The binder covers a mostly helical surface of an anti-sigma factor antagonist from Bacteroidota, where leucines, isoleucines and a phenylalanine lie among charged side chains. Every structure and every statement about binding here comes from computation, and none from measurement.

Target sequence: MNITESKAGEINIVSIEGRLDTTNYGELEHHLSSLTDNDEVQILLDLSQLEYISSSGLRILLMFLKKIKAAEGRFMLCSMSNDIKEIFEISGFINIFEIFDDQEAALK

Starting design, a 93-residue minibinder: SIEEYLQQMISLFERMAKVLPSQKERLYKMIEIVKNAKDSKKSYKRALEEIKKERAKILKEEGLNLSDEFLEALIELFIPISKVKQMAKKMPN

Predicted starting complex, target first:
Amino acid sequence: MNITESKAGEINIVSIEGRLDTTNYGELEHHLSSLTDNDEVQILLDLSQLEYISSSGLRILLMFLKKIKAAEGRFMLCSMSNDIKEIFEISGFINIFEIFDDQEAALK
Amino acid sequence: SIEEYLQQMISLFERMAKVLPSQKERLYKMIEIVKNAKDSKKSYKRALEEIKKERAKILKEEGLNLSDEFLEALIELFIPISKVKQMAKKMPN
């Protein structure tokens, strides 16, 4: 799993490539914790290169949604493939997260 | 088996109903949907769609005010729902 980071104004864009599962969710947790520990709580997670997400990955996203909302921040997701959208629909997470078609839609 | 995963769904809906009594009627409706599903591809597909609709109503009404216990059960639902969907797809009907 590869994680890259960029910034658009006040929004930190975190891009994930590959698989988010039980073997590697700690990498994403570390990146997001680093942002939230430094009060960077305006976060856009770009899923355009994400191939798979497990229940452990979903659990980490939920944990950070709750943490960021508690800090009065904003946690946005974008650019889901059809396969990733199906996973979010099966879990019900499509109804919990703020989801956009792409970065442009999320940054407006 | 499909039956084992259907029973897992029922158990999870029961856990949800215990910790979210305000949605108990909907959660018990979801239990009845699973219990009444017939052993056919069409019946399981319909049951999963109805469950999806009822769950969406709960999540929209409750938002992020759901307890950690409810959210954990929601995450656990991923496996049995995925397995029933996969196994139903492979059924001959």
């Amino acid at each position: 799993m590869n994680i890259t980071e960029s910034k658009a104004g006040e929004i930190n864009i975190v891009s994930i490539e590959g698989r988010l599962d039980t073997t590697n969710y700690g990498e994403l947790e570390h990146h997001l914790s680093s942002l939230t520990d430094n009060d960077e709580v305006q976060i856009l997670l770009d899923l355009s290169q994400l191939e798979y997400i497990s229940s452990s990955g979903l659990r980490i996203l939920l944990m950070f949604l709750k943490k960021i909302k508690a800090a009065e921040g904003r946690f946005m997701l974008c650019s889901m493939s059809n396969d990733i959208k199906e996973i979010f629909e099966i879990s019900g997470f499509i109804n919990i997260f703020e989801i956009f078609d792409d970065q442009e839609a999320a940054l407006k | 088996s499909i039956e084992e995963y259907l029973q897992q769904m029922i158990s999870l809906f029961e856990r949800m109903a215990k910790v979210l009594p305000s949605q108990k009627e909907r959660l018990y409706k979801m239990i009845e949907i699973v219990k009444n599903a017939k052993d056919s591809k069409k019946s399981y597909k319909r049951a999963l769609e109805e469950i999806k609709k009822e769950r969406a109503k709960i999540l929209k009404e409750e938002g992020l005010n759901l307890s950690d216990e409810f959210l954990e059960a929601l995450i656990e639902l991923f496996i049995p729902i995925s397995k029933v969907k996969q196994m139903a797809k492979k059924m001959p009907n």

On the target, hydrophobic Leu62, Leu65, Ile87, Ile90, Phe93 and Ile96 are accompanied by basic Arg59, Lys66 and Lys69 and acidic Glu86 and Glu89. The binder presents helix 3, helix 4 and the loop between them. All swaps are in the binder, and each mutant is built on and compared with the current lead, initially the starting design.

The first mutant is p.Ala56Thr, in helix 3, where alanine just grazes the target's Asn95. Per the run, the swap appears to compromise predicted binding. Threonine hydrogen-bonds to Asn95 and packs against it, but the binder's Leu59 loses its own contact with that residue. A larger, branched side chain may crowd this spot, costing more than the hydrogen bond returns.

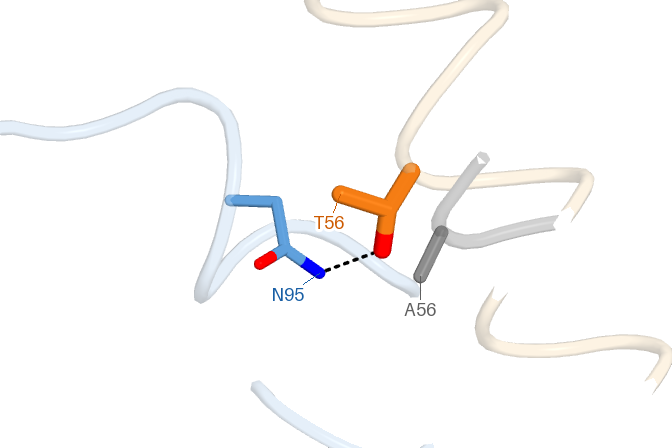
The p.Ala56Thr site with target Asn95, with the old side chain gray, the new one orange and target residues blue, as in all close-ups. Here and below, any dashes link polar atoms that lie close in one sampled model; the text counts only contacts that most of the models share.

Next is p.Phe78Ser, in helix 4, where the ring rests on the target's Ile87 and Ile90. As a result of the swap, much of the predicted affinity is lost. The model cannot place the mutant reliably on the target. A small polar serine presumably leaves the isoleucines without the hydrophobic cover that the ring supplies.

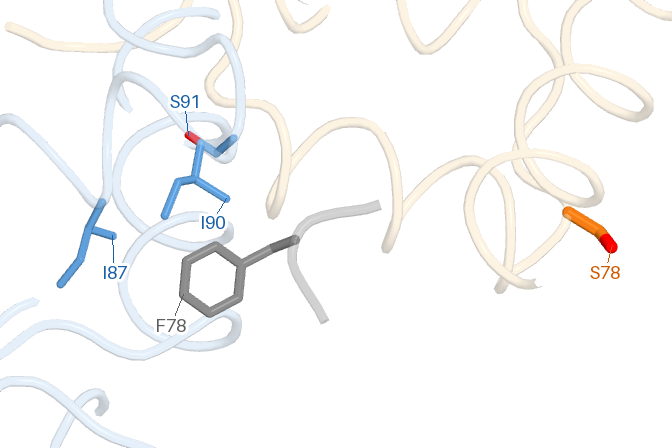
The p.Phe78Ser mutant laid onto the earlier design's pose, with target Ile87, Ile90 and Ser91.

In helix 3, p.Lys52Asn replaces a lysine that forms a salt bridge with the target's Glu89. There is reason to expect that this makes binding neither stronger nor weaker. Asparagine hardly reaches Glu89, so the bridge seems to be worth little, as is common for charge pairs exposed to water. The current lead stays.

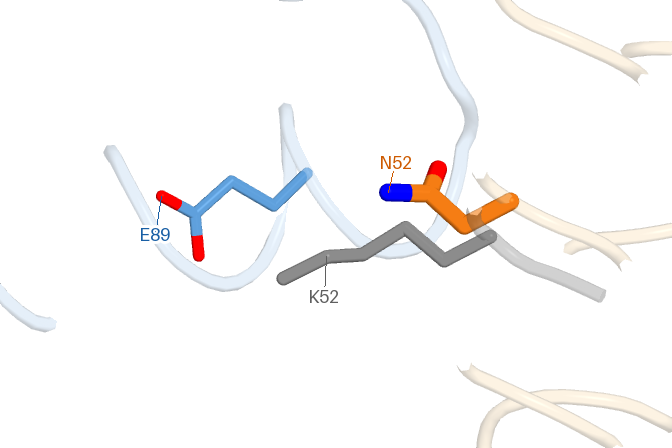
The p.Lys52Asn site with target Glu89.

Two helix 4 swaps come together in p.Leu71Tyr and p.Phe78Gly. The leucine lies against the target's Leu62 and Lys66, and the phenylalanine against Ile87 and Ile90. Bottom line on the pair: far poorer predicted binding. No dependable complex emerges. Given the serine result, losing the ring could be enough, which leaves the effect of tyrosine unknown.

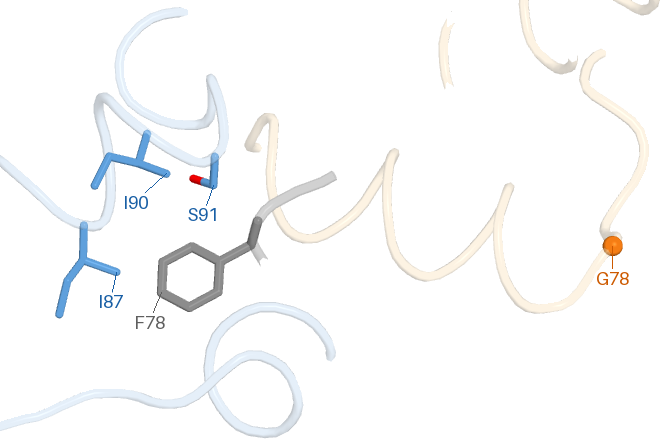
The p.Phe78Gly swap laid onto the earlier design's pose, with target Ile87, Ile90 and Ser91.

With p.Glu72Thr, helix 4 exchanges a glutamate that is salt-bridged to the target's Arg59. For this binder, the swap is predicted to hinder binding severely. The mutant has no trustworthy docked structure. Threonine lacks the charge and reach to pair with arginine, and its branching is less suited to a helix; either could contribute.

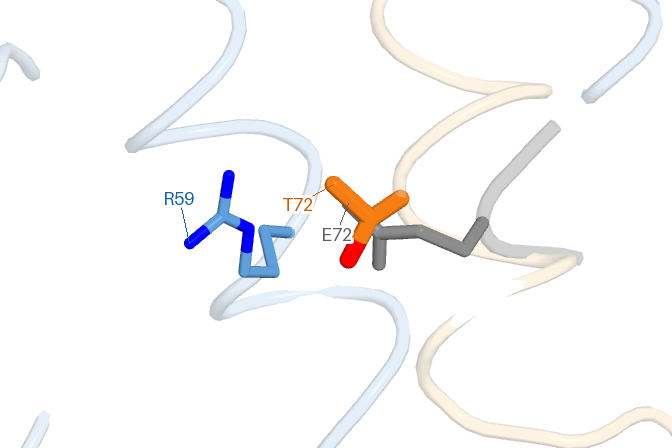
The p.Glu72Thr site with target Arg59.

The next mutant combines p.Asp68Trp and p.Ile81Val in helix 4. The aspartate pairs with the target's Lys66, and the isoleucine contacts Ile90. Per the run, the combination appears to compromise modelled binding heavily. Its placement on the target is uncertain. Trading a small acid for a bulky ring beside lysine is a plausible cause, but the shortened side chain at 81 may share the blame.

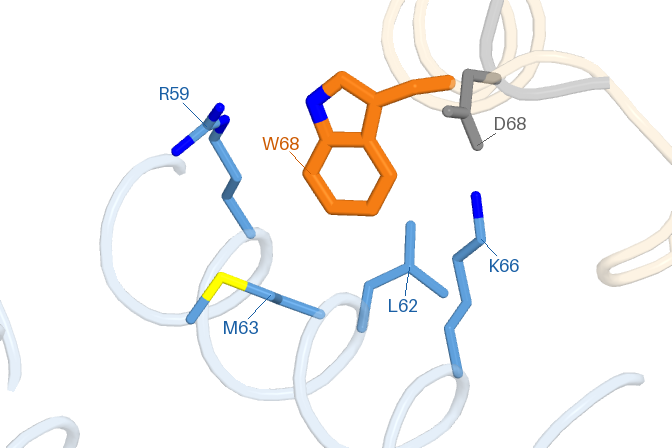
The p.Asp68Trp site with target Arg59, Leu62, Met63 and Lys66.

Position 71 now changes alone, as p.Leu71Glu, replacing the leucine that leans on the target's Leu62 and Lys66. As a result, predicted affinity toward the target is gained. Glutamate keeps both packing contacts and adds a salt bridge to Lys66, although the binder's Leu59 slips off target Gly92. Its methylene groups probably do the leucine's job while its carboxylate answers the lysine's charge. This mutant becomes the current lead.

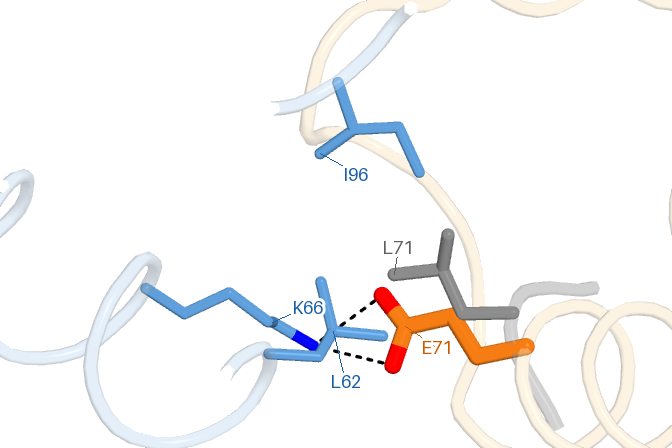
The p.Leu71Glu site with target Leu62, Lys66 and Ile96.

Next door comes p.Glu72Tyr; in the current lead, this glutamate only brushes the target's Arg59. There is reason to expect that the swap makes binding weaker. Tyrosine does pack against the arginine, but the added contact does not pay. Together with the threonine result, this suggests that negative charge near Arg59 matters even when the model shows no steady salt bridge.

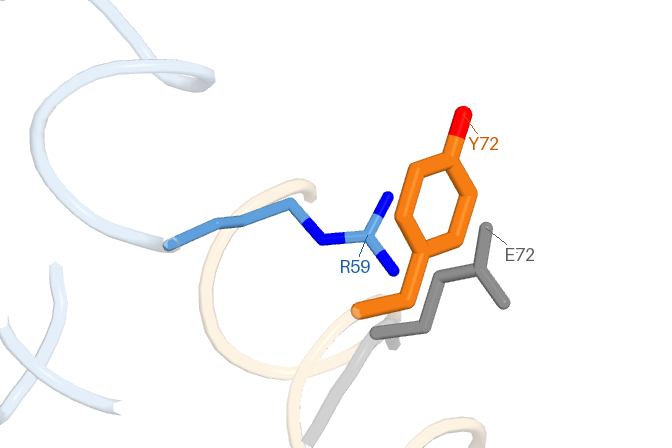
The p.Glu72Tyr site with target Arg59.

Then p.Arg55Leu is paired with p.Glu71Val. The arginine, in helix 3, hydrogen-bonds to the backbone of the target's Glu89 and Ile90 and lies against Gly92, while the glutamate engages Leu62 and Lys66. Bottom line on these swaps: much poorer computed binding.

The binder shifts on the target. Leu55 only skims Ile90 and Ser91, and Val71 retains just Leu62. Binder Leu59 and Leu74 pick up target Gly92 and Ser91, respectively, while binder Ile75 leaves Phe93 and Ser82 leaves Ile90. Both swaps remove polar interactions that may hold the helices in register, and their costs cannot be separated.

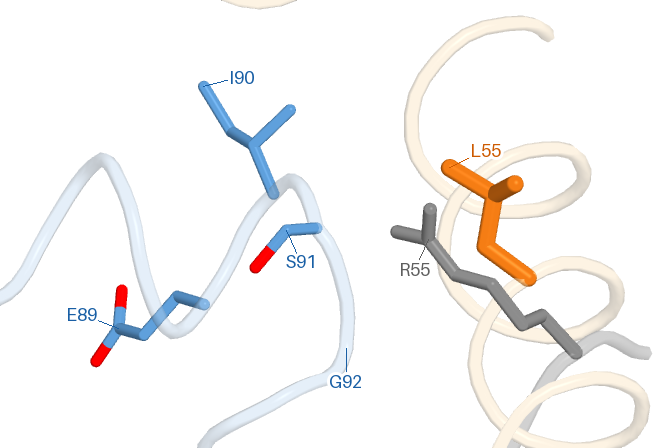
The p.Arg55Leu site with target Glu89, Ile90, Ser91 and Gly92.

Another mutant carries p.Leu59Lys and p.Glu72Asp. The helix 3 leucine sits on the target's Asn95 and Ile96, and the glutamate is loosely near Arg59. For this binder, the pair is expected to hinder binding greatly. The model settles on no credible arrangement. Lysine would bring charge to a largely nonpolar contact, and aspartate keeps its charge but shortens the reach; either could be responsible.

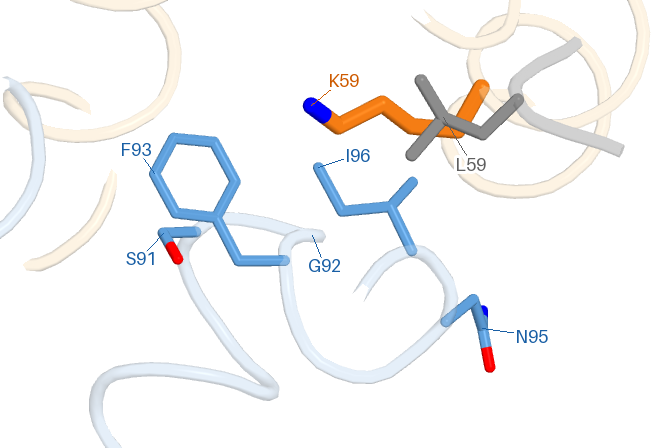
The p.Leu59Lys site with target Ser91, Gly92, Phe93, Asn95 and Ile96.

Now p.Arg55Ala accompanies p.Leu64Phe. The arginine grips the target's backbone at Glu89 and Ile90, and the loop leucine contacts the target's Leu65 and Lys69. Per the run, the two swaps appear to compromise predicted binding.

Alanine makes only faint contact with Ile90 and Gly92, while phenylalanine keeps Leu65 and trades Lys69 for Lys66 and Ile96. Binder Leu48 and Lys52 gain packing around target Ile90, but binder Phe78 and Ser82 lose it, and Ile75 loses target Phe93. The missing hydrogen bonds, the larger loop residue or both may unseat helix 4.

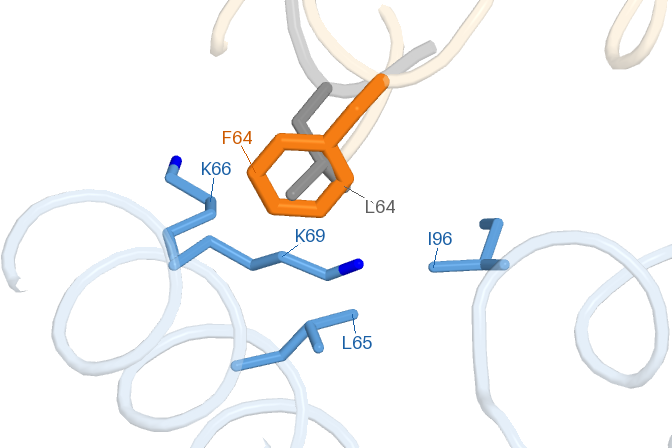
The p.Leu64Phe site with target Leu65, Lys66, Lys69 and Ile96.

The following pair is p.Ala56Tyr and p.Ser82Thr. The alanine is at the fringe of the target's Asn95, and the helix 4 serine rests on Ile90. As a result of these swaps, predicted affinity drops sharply. No convincing bound structure is found. Crowding by tyrosine would fit the earlier threonine result at 56, though the extra methyl group at 82 cannot be cleared.

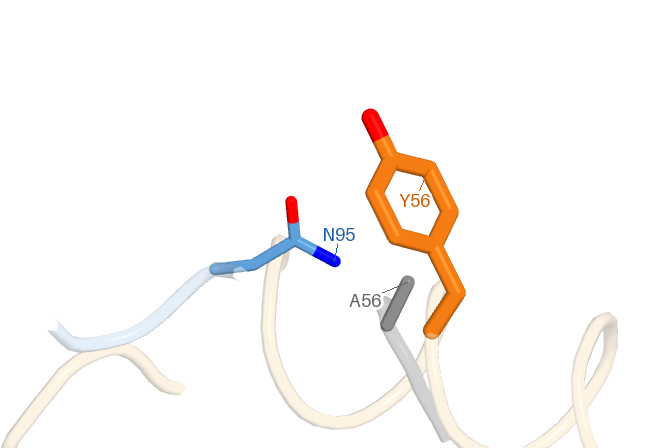
The p.Ala56Tyr site with target Asn95.

Next, p.Lys52Ile goes in with p.Ile75Leu. In the current lead, the lysine scarcely meets the target's Glu89, while the isoleucine, in helix 4, contacts the target's Ser55, Arg59 and Phe93. There is reason to expect that the pair makes binding stronger.

Ile52 remains marginal to Glu89, whereas Leu75 keeps Arg59 and Phe93 and exchanges Ser55 for the target's Leu58. Contact with target Gly92 passes from binder Arg55 to binder Leu59. Leucine may fit this hydrophobic patch better, and it favors a helix, but neither swap is tested alone. Both enter the current lead.

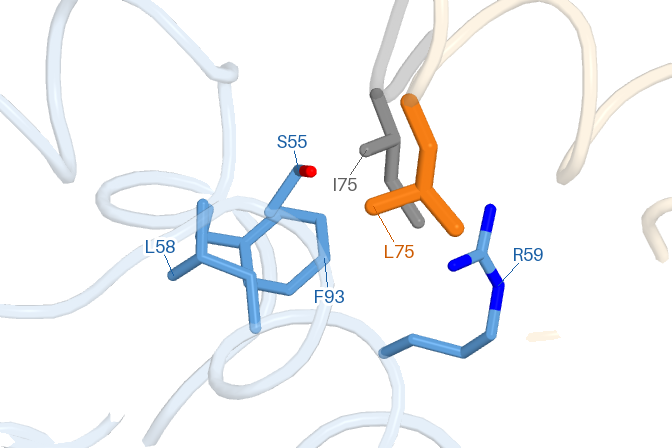
The p.Ile75Leu site with target Ser55, Leu58, Arg59 and Phe93.

In helix 3, p.Lys60Arg changes a residue with no lasting target contact. Bottom line on the swap: predicted binding essentially unaffected. Arginine finds no steady partner either, and the charge is conserved, which probably explains the indifference. The swap is not kept.

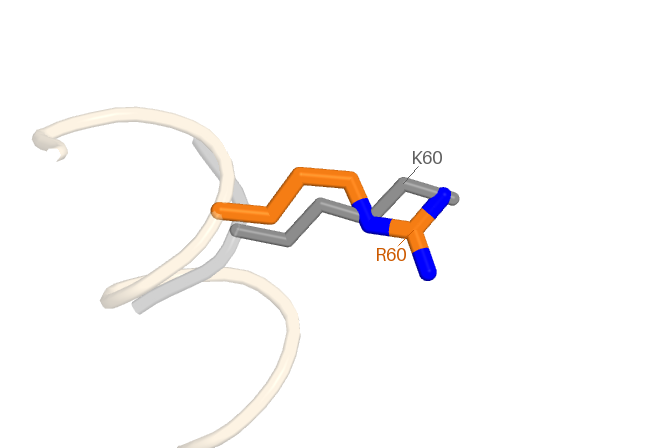
The p.Lys60Arg site, with no target residue close enough to draw.

Helix 2 is the site of p.Val34Ala, where valine makes no consistent contact with the target. For this binder, the swap hinders computed binding. Alanine makes none either, so the contacts do not explain the loss. Looser packing within the binder itself is one possibility.

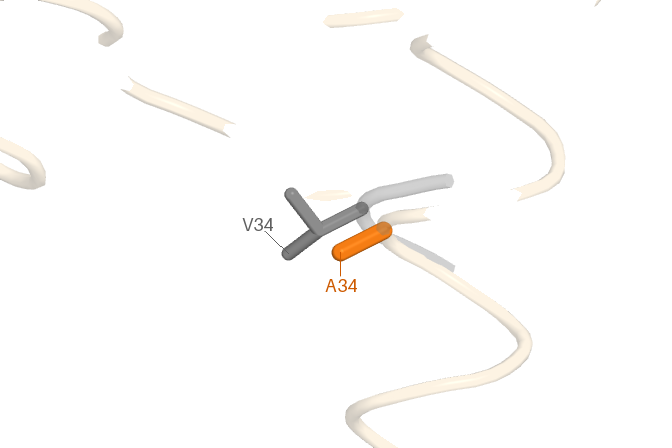
The p.Val34Ala site, with no target residue within drawing range.

Back in helix 4, p.Ile81Met replaces the isoleucine lying against the target's Ile90. Per the run, the swap appears to boost predicted binding. Methionine touches Ile90 only lightly, so added contact does not account for the gain. An unbranched, flexible side chain might suit the helix or let its neighbors settle. The mutant takes over as the current lead.

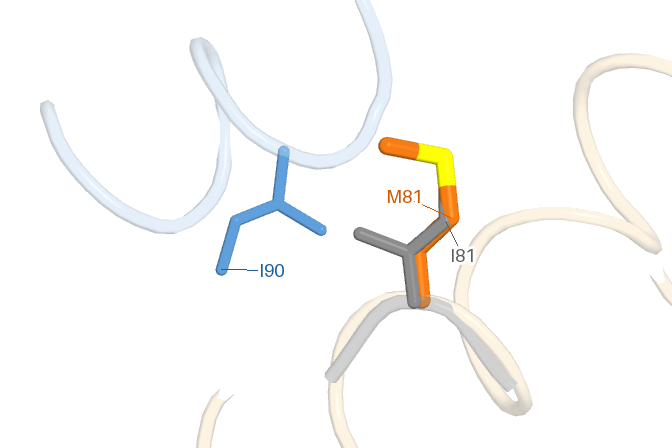
The p.Ile81Met site with target Ile90.

The next mutant joins p.Ala56Gly with p.Lys60Arg, at helix 3 positions that both now graze the target's Asn95. As a result of the pair, modelled affinity toward the target is gained. Gly56 stays in faint contact, while Arg60 packs against Asn95. Arginine alone was neutral in an earlier lead, so glycine may make room for it, consistent with the poor showing of larger residues at 56. Glycine is not tested alone, however. Both swaps are carried forward.

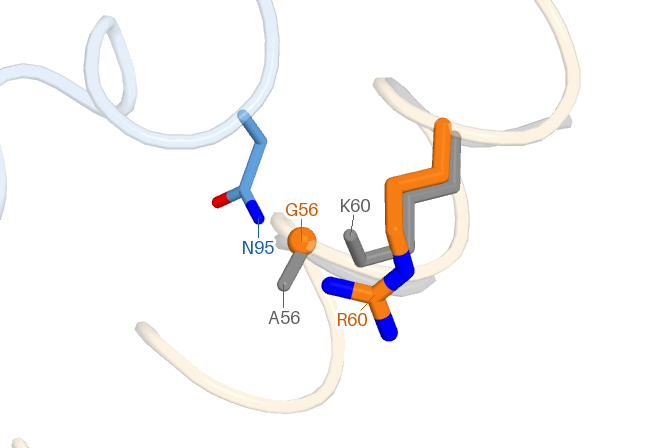
The p.Lys60Arg and p.Ala56Gly swaps with target Asn95.

Then come p.Arg55Gln and p.Lys89Arg. The arginine hydrogen-bonds to the backbone of the target's Glu89 and Ile90, and the helix 4 lysine has no regular target partner. There is reason to expect that together they make binding neither stronger nor weaker. Gln55 bonds instead to the backbone of target Gly92, and binder Arg89 forms a salt bridge with target Glu86. Glutamine may be an adequate hydrogen-bonding substitute, or the new bridge may offset a loss. The current lead is unchanged.

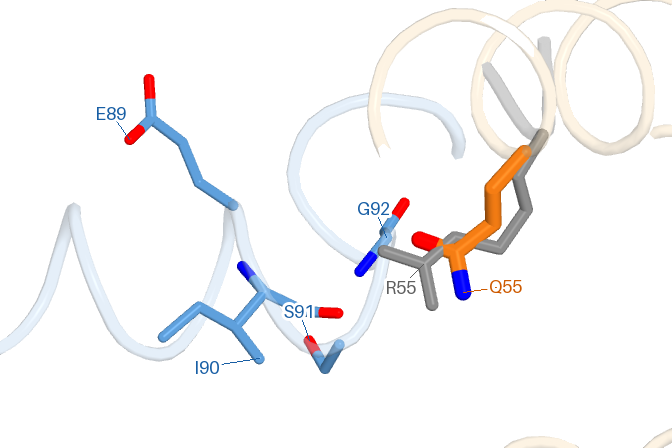
The p.Arg55Gln site with target Glu89, Ile90, Ser91 and Gly92.

In helix 1, p.Glu3Gln alters a glutamate that does not engage the target. Bottom line on the swap: no appreciable change in predicted binding. Glutamine also stays clear of the target, so this charge seems unimportant to the interface. The swap is not adopted.

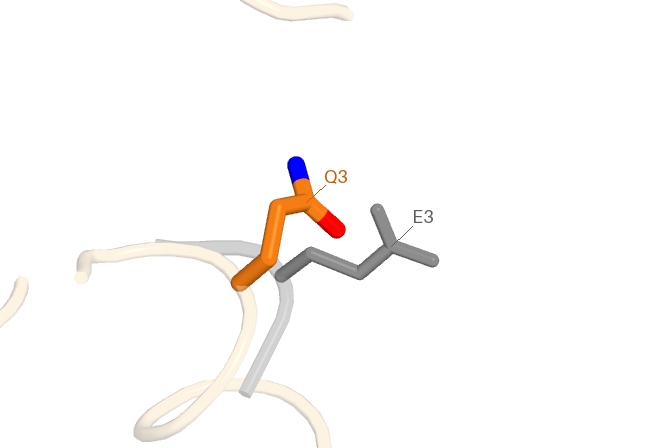
The p.Glu3Gln site, with no target residue near enough to show.

The best design overall carries p.Lys52Ile, p.Ala56Gly, p.Lys60Arg, p.Leu71Glu, p.Ile75Leu and p.Ile81Met. Its predicted binding is far better than that of the starting design, and its interface is modelled with confidence.

Final sequence: SIEEYLQQMISLFERMAKVLPSQKERLYKMIEIVKNAKDSKKSYKRALEEIIKERGKILREEGLNLSDEFEEALLELFIPMSKVKQMAKKMPN

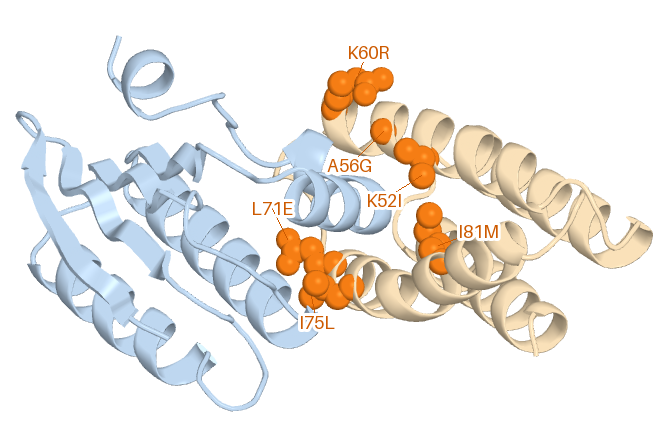
The whole final complex, with the target pale blue, the binder pale orange and side chains that differ from the start as orange spheres.

For this target, the predictions favor a hydrophobic center bordered by matching charges. In the center, binder Phe78 covers target Leu58, Ile87, Ile90 and Ser91, and binder Leu75 meets target Leu58, Arg59 and Phe93. Binder Leu59 lies on target Gly92, Asn95 and Ile96, and binder Leu64 on target Leu65 and Lys69. Along the basic edge, the models favor acids: Asp68 and Glu71 for the target's Lys66, and Glu72 for its Arg59. On the acidic side, binder Lys85 pairs with target Glu86, though it is never varied.

The predictions also favor a hydrogen-bond donor at binder position 55 that reaches the target's backbone, glycine at 56 together with arginine at 60, and methionine at 81. Position 52 does not seem to need its charge. They argue against shrinking Phe78, neutralizing Glu72, enlarging residue 56 or trimming Val34. Nonpolar residues at 55, lysine at 59 and tryptophan at 68 also look risky, although each is seen only alongside another swap.